User: The target is a DUF1963 domain-containing protein from Novosphingobium chloroacetimidivorans.

Target sequence: MAIDWQKLPERGSALPFNGDQVLLAVPNRLASGRTDPDFPYELHLARWDDDEGMWATNETDDETDGILWLAAAAPTFWAEIDLPY

Starting minibinder: SLTRREIRVLANRALAVLIMRGQDALQRGGSVEDVQEIEREYLSGLPDDVRERYLTDYTPDFMIVIRSLAQ

The predicted pose of the binder on its target:
Amino acid sequence: MAIDWQKLPERGSALPFNGDQVLLAVPNRLASGRTDPDFPYELHLARWDDDEGMWATNETDDETDGILWLAAAAPTFWAEIDLPY
Amino acid sequence: SLTRREIRVLANRALAVLIMRGQDALQRGGSVEDVQEIEREYLSGLPDDVRERYLTDYTPDFMIVIRSLAQ
């Protein structure tokens, strides 16, 4: 099986903005603004939070020790994650 | 020494590397156990701080993705 990467749609779409956990690809930008050619994407498991208007990851933010949040437009691709149950 | 941010970035990078290697192994007929061995071998080469952060924050996420791909 392969990860089925899809382009992030405009907000208002049911997927991936329905709150289900998904895999996100976030461009890894160098200071120049270019994507790092060796490591072009960070990958995050996250879910859309309507109240915050952001993606909640399972990761810890180094500055706040709370949830690491991703901005709405930070990912460029997403993929469904199907759990076995 | 690495800052907390650099440690998180490198641990997240390990997650991305391991997801792609795990997918490749599963596509070649490998088992979830084979993928977990790939994870262990990769982690053994990381700085201690980076490996500890990966194990704390990213091992559960890795297994969620791998189990999804294996079904």

Advisor: All structures and outcomes here are computed predictions, not measurements.

User: What does Y58N do in the first round?

Advisor: It scores above the starting design and becomes the baseline. In binder helix 3, Tyr58 rests against target Glu59 and hydrogen-bonds to it. The smaller Asn keeps just the bond, and binder Arg53 loses its salt bridge to target Asp62. The ring seems dispensable, though the contacts don't explain the gain.

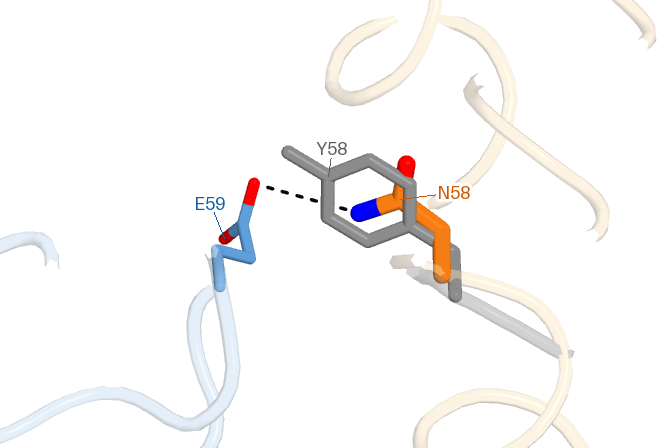
Y58N beside target Glu59, with the old side chain gray, the new one orange and the target's residues blue. Throughout, dashed lines are the polar contacts of just the one model drawn; the description keeps to bonds found in a majority of the models.

User: What about adding A16T, Q23E, Q27A and D61S?

Advisor: Together they are expected to help, and all join the baseline. In binder helix 1, Thr16 keeps alanine's contact with target Leu43, adds a hydrogen bond to its backbone and reaches Phe39. Binder Glu23 holds target Ala2 and Ile3 as Gln did, while Ala27 gives up only a glancing contact.

In helix 3, Ser61 still meets target Leu45 and bonds to target Asn58, without placing a negative charge near Glu59. Elsewhere, binder Arg5 gains salt bridges to target Asp62 and Glu63, while binder Asn58 loses its bond. Better packing and less repulsion may both contribute, but no change is isolated.

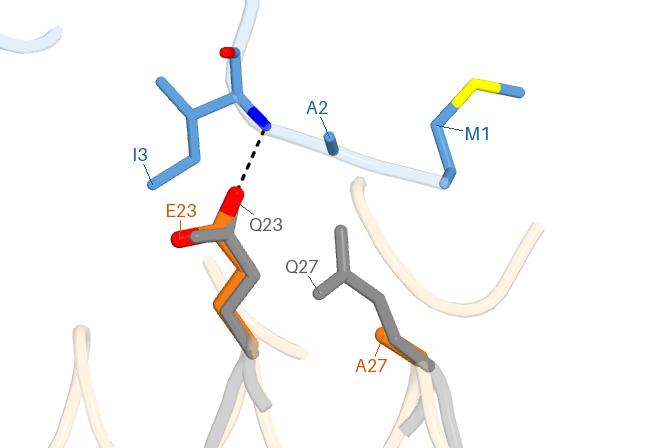
Q23E and Q27A near target Met1, Ala2 and Ile3.

User: How do R4H, N12D, L15M and L69K fare?

Advisor: They score far below the baseline, with no reliable placement on the target. In the baseline, binder Arg4 pairs with target Asp65, Asn12 bonds to target Leu43, His44 and Glu59, and Leu69 covers target Ala2 and Ile3. Putting an acid near Glu59 and a charge on a nonpolar patch could both be costly.

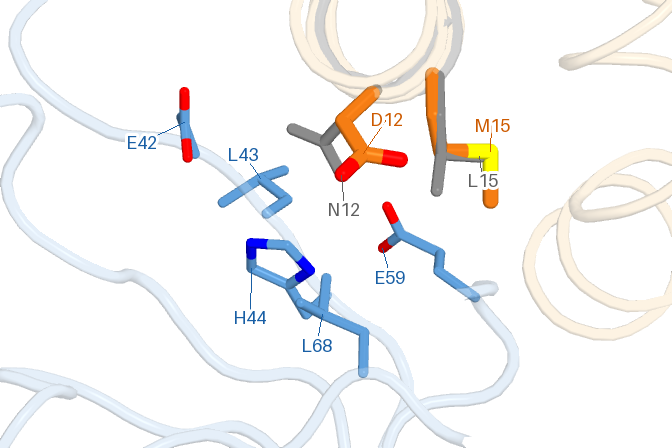
N12D and L15M, laid onto the earlier design's pose, near target Leu43, His44 and Glu59.

User: And N12Q, T16K, S68H and L69Y?

Advisor: This set is expected to hurt badly, and the complex is too uncertain to read new contacts from. Binder Asn12 and Thr16 ordinarily bond to the target backbone at Leu43, and Ser68 does so at Asp82. Such close approaches may leave little room for longer side chains.

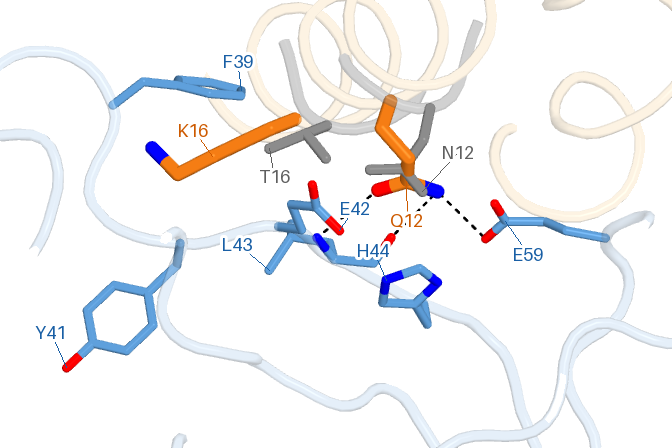
N12Q and T16K near target Phe39, Leu43, His44 and Glu59.

User: What happens with E23V, R53Q, S61Y and S68N?

Advisor: The variant scores far below the baseline. Binder Val23 still touches target Ile3, but its side chain cannot hydrogen-bond. Tyr61 stays against target Leu45 without serine's bond to target Asn58, and binder Asp57 and Ile64 lose their holds on target Thr60 and Leu45. The cost may be spread across these losses.

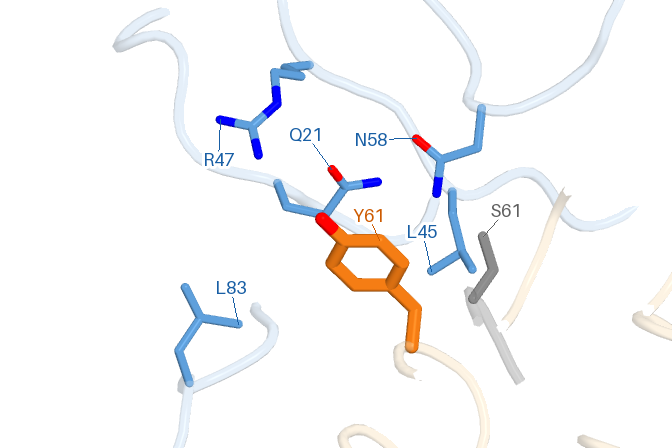
S61Y among target Gln21, Leu45 and Asn58.

User: Suppose the changes are R4L, R5M, R8Q and R13Y.

Advisor: They are expected to hurt greatly, and no dependable pose emerges. Binder Arg4, Arg5 and Arg8 form salt bridges with the target loop carrying Asp62, Glu63 and Asp65, while Arg13 lies against target Phe39. Neutral replacements probably remove the attraction that positions helix 1 at this acidic loop.

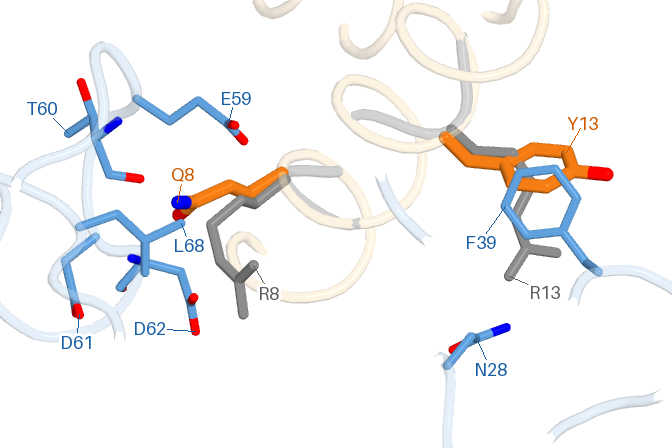
R13Y and R8Q, laid onto the earlier design's pose, near target Phe39, Asp62 and Leu68.

User: Where do L10E, M20I, E23Q and S61D land?

Advisor: They score below the baseline. Binder Glu10 and Ile20 make no lasting target contact, and Gln23 reproduces the contacts of Glu. Binder Asp61 keeps the bond to target Asn58 but returns an acid to an acidic neighborhood. That is a plausible cost, though this round cannot separate it from the others.

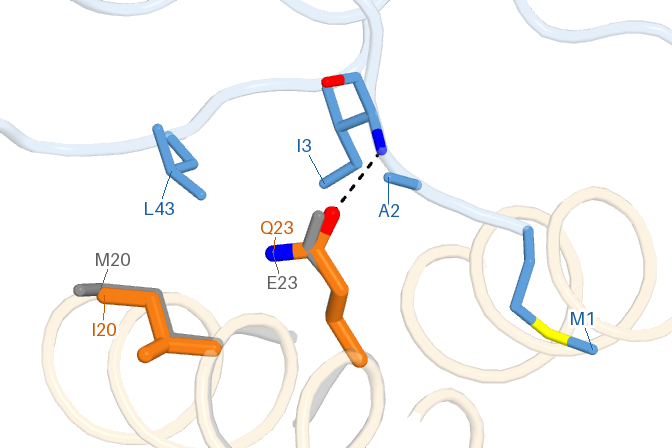
E23Q and M20I near target Ala2, Ile3 and Leu43.

User: How about I19V, D57S, V65W and Q71E?

Advisor: That combination scores far below the baseline. Binder Val19 still meets target Leu43, but Ser57 loses aspartate's hydrogen bonds to target Thr60. Trp65 leans on target Ile3 instead of Leu23 and Ile81, and Glu71 lets go of target Asp82 and Pro84. The binder's C-terminal stretch seems to lose support at several points.

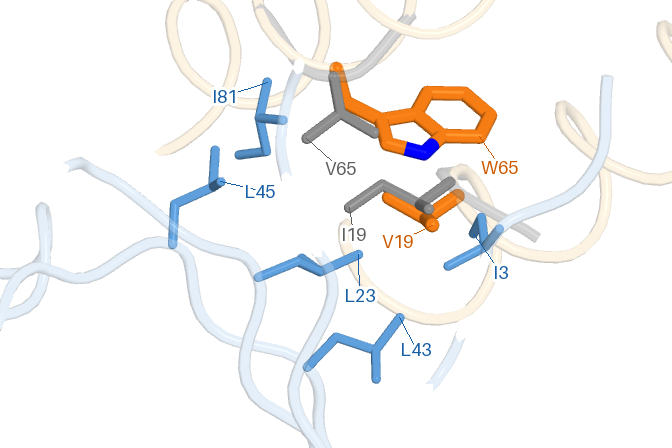
V65W and I19V among target Ile3, Leu23, Leu43 and Ile81.

User: What is predicted for V17W, D57H, S61L and S68H?

Advisor: They are expected to hurt substantially. Binder Leu61 spreads over target Leu23, His44 and Leu45, and His68 reaches target Ile81. However, Leu61 and His57 give up hydrogen bonds to target Asn58 and Thr60, Trp17 only grazes target Phe39, and binder Arg5 loses its salt bridges. The added packing apparently cannot replace those polar contacts.

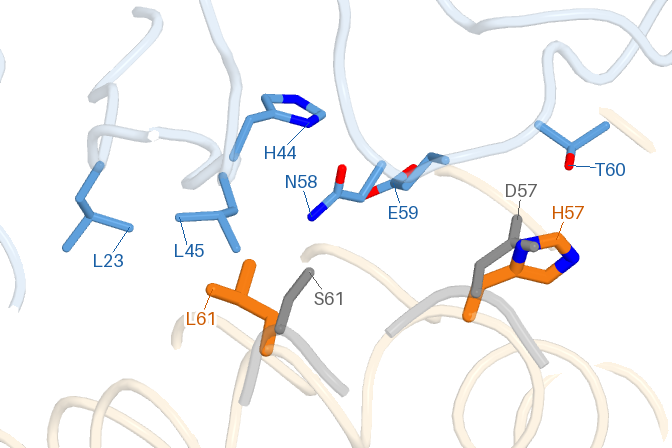
S61L and D57H near target Leu45, Asn58 and Thr60.

User: And a round with R8N, V17Y, E23Y and L69W?

Advisor: It scores far below the baseline. Binder Tyr23 and Trp69 pack broadly around target Ile3 and Leu83, but Asn8 lacks arginine's salt bridge to target Asp62, and Tyr17 leaves target Phe39. Binder Arg5 also releases Asp62. Aromatic contact at one end seems a poor trade for charge pairing at the other.

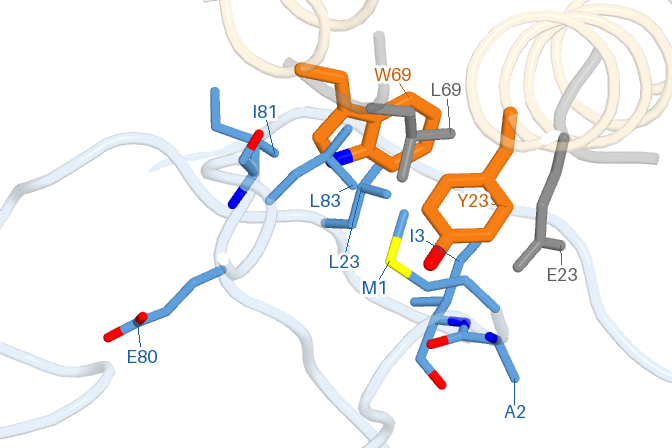
L69W and E23Y among target Ala2, Ile3, Ile81 and Leu83.

User: What does V65F do alone?

Advisor: It scores about level with the baseline and is not kept. Binder Phe65 retains valine's contacts with target Leu23 and Ile81 and adds Ile3, while binder Ser61 and Ile64 come off target Leu45. This nonpolar patch seems to accept the ring, with gains and losses roughly cancelling.

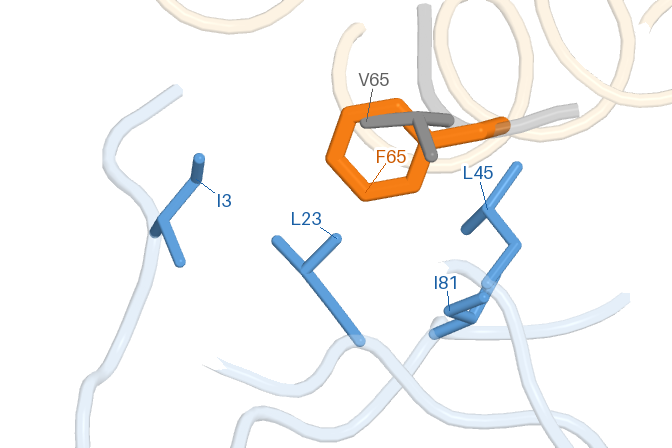
V65F among target Ile3, Leu23, Leu45 and Ile81.

User: And R53W?

Advisor: It is expected neither to help nor to hurt, so Arg stays. Binder Arg53 only brushes target Thr60, whereas Trp lies against Thr60 and Asp62. Binder Ser61 meanwhile loses its bond to target Asn58, which may offset the new packing.

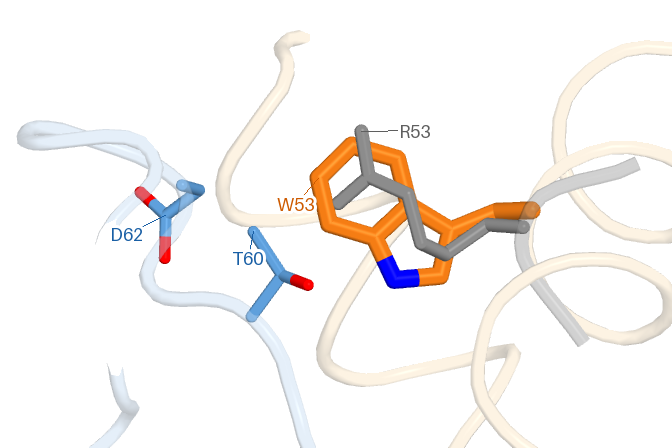
R53W beside target Thr60 and Asp62.

User: How does R53Y compare with the baseline?

Advisor: It scores below it. Binder Tyr53 gains a hydrogen bond to the backbone of target Thr60, but binder Asn12 loses its bond to target His44, and Asp57 stops resting on target Glu59. As with Trp, a local gain comes with losses elsewhere. Why Tyr fares worse is unclear.

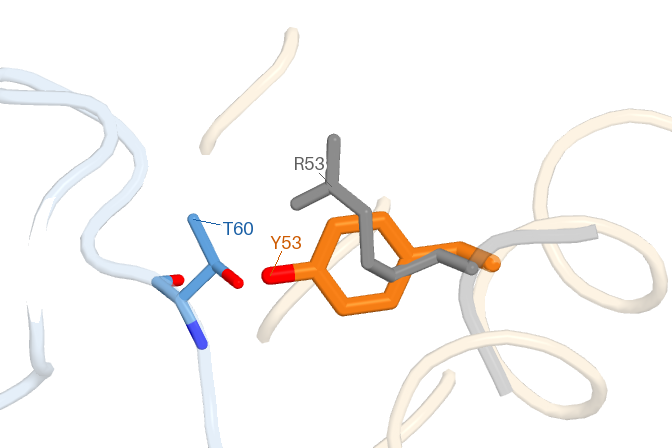
R53Y beside target Thr60.

User: What comes of R13D, T16Y, E23I and I64H?

Advisor: These are expected to hurt severely, and the binder's position becomes uncertain. The original residues touch target Phe39, Leu43, Ile3 and Leu45. Binder Tyr16 may be too large for threonine's place, Ile23 has no side-chain group for hydrogen bonding, and His64 makes a nonpolar contact more polar. Any of these might contribute.

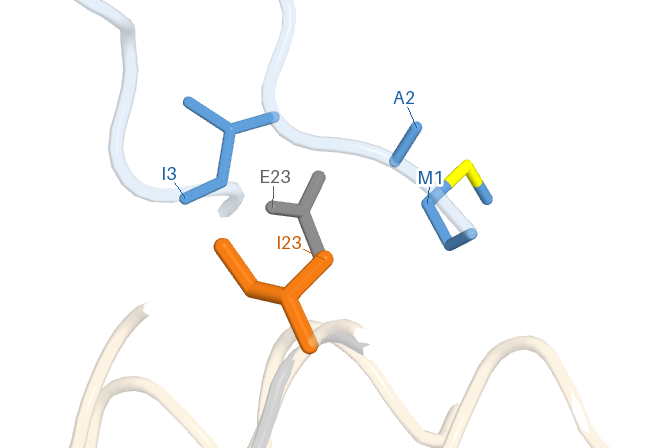
E23I, laid onto the earlier design's pose, near target Met1, Ala2 and Ile3.

User: What about R13Y, T16M, I19L and Q71W?

Advisor: The result scores far below the baseline. Binder Tyr13 keeps contact with target Phe39, but Leu19 scarcely reaches target Leu43. Binder Met16 and Trp71 preserve packing while losing hydrogen bonds to the target backbone at Leu43 and Asp82. This suggests that those polar groups do more than fill space.

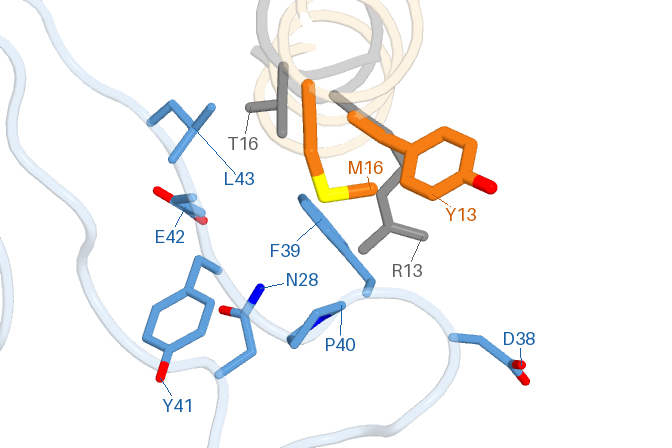
T16M and R13Y near target Phe39, Glu42 and Leu43.

User: How does V65H fare?

Advisor: On its own, it is expected to hurt sharply. Binder Val65 sits against target Leu23 and Ile81, whereas His only skims them, and binder Ile64 loses target Leu45. Since the larger Phe is tolerated, histidine's polarity is a likelier cause than its size.

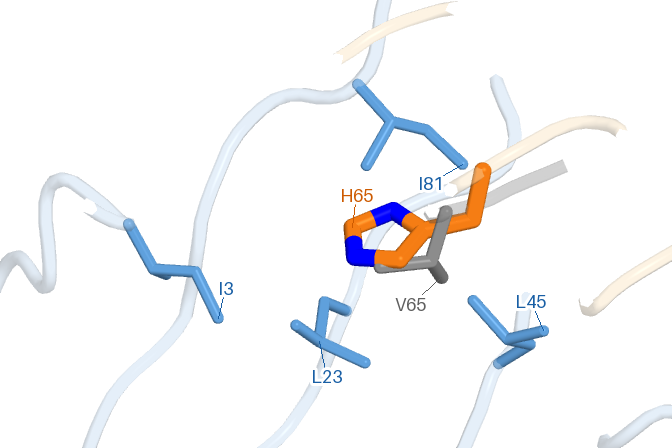
V65H among target Ile3, Leu23, Leu45 and Ile81.

User: What does N12S do?

Advisor: It scores about the same as the baseline, which keeps Asn. Binder Ser12 still bonds to target Glu59 but no longer to His44 or the Leu43 backbone. Binder Arg13 gains a salt bridge to target Glu42, which may compensate. A small polar residue appears sufficient here.

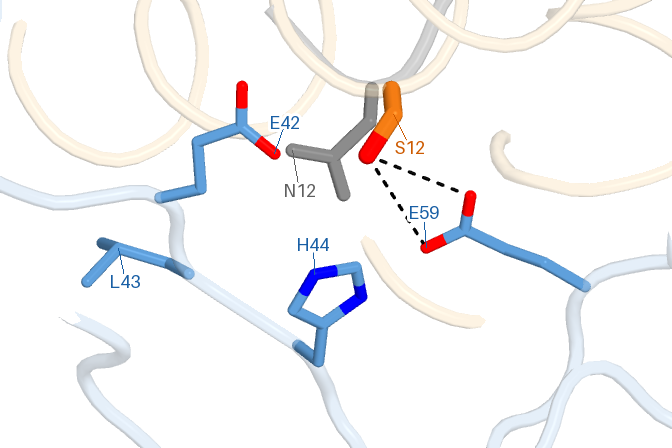
N12S near target Glu42, Leu43, His44 and Glu59.

User: And S61E?

Advisor: This change scores below the baseline. Binder Glu61 touches target Leu45 and Asn58, but loses serine's hydrogen bond and puts a negative charge near target Glu59. Repulsion is a reasonable inference, consistent with both rounds that exchange Asp and Ser here.

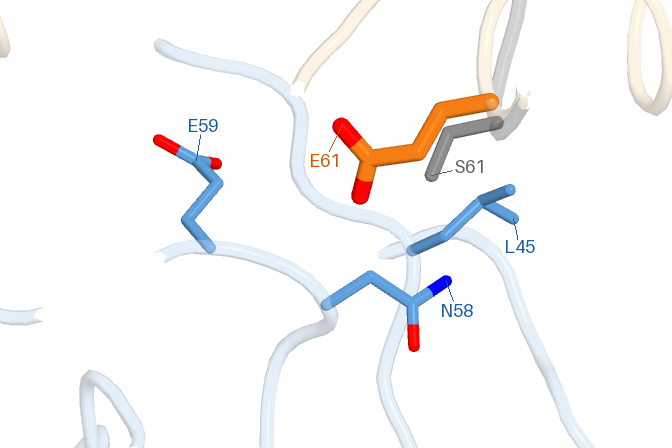
S61E near target Leu45, Asn58 and Glu59.

User: Which design is best overall?

Advisor: The baseline from round two, carrying A16T, Q23E, Q27A, Y58N and D61S. It scores far above the start, and its interface is predicted with confidence.

Final sequence: SLTRREIRVLANRALTVLIMRGEDALARGGSVEDVQEIEREYLSGLPDDVRERYLTDNTPSFMIVIRSLAQ

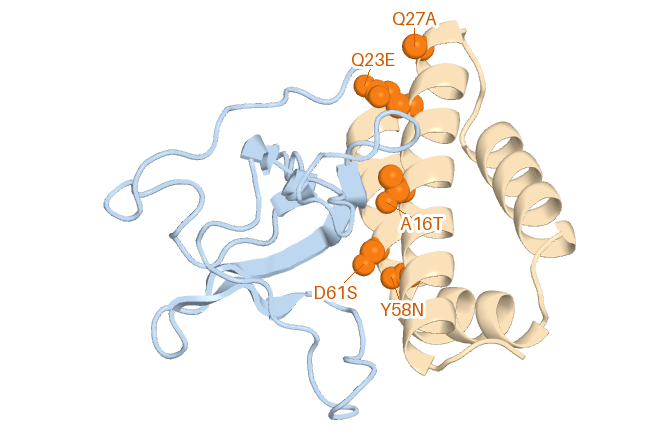
The whole final complex, with the target pale blue, the binder pale orange and side chains that differ from the start as orange spheres.

User: What does this target want from a binder?

Advisor: On binder helix 1, the predictions favor arginines at 4, 5 and 8 facing the target's acidic loop, a small polar residue at 12, and Thr16 bonding to the backbone of target Leu43. Binder Arg13, Val17 and Ile19 cover target Phe39 and Leu43, while Glu or Gln at 23 bonds to the backbone of target Ile3.

On helix 3 and the tail, they favor Asp57 bonding to target Thr60, a small neutral Ser61, and Ser68 and Gln71 bonding to the backbone of target Asp82. Nonpolar residues at binder positions 64, 65 and 69 suit target Leu45, Leu23, Ile81 and Ile3.

Single changes argue against Glu at 61, His at 65 and Tyr at 53. Grouped changes, with less certainty about individual positions, argue against stripping helix 1 of its arginines or trading hydrogen bonds for bulk.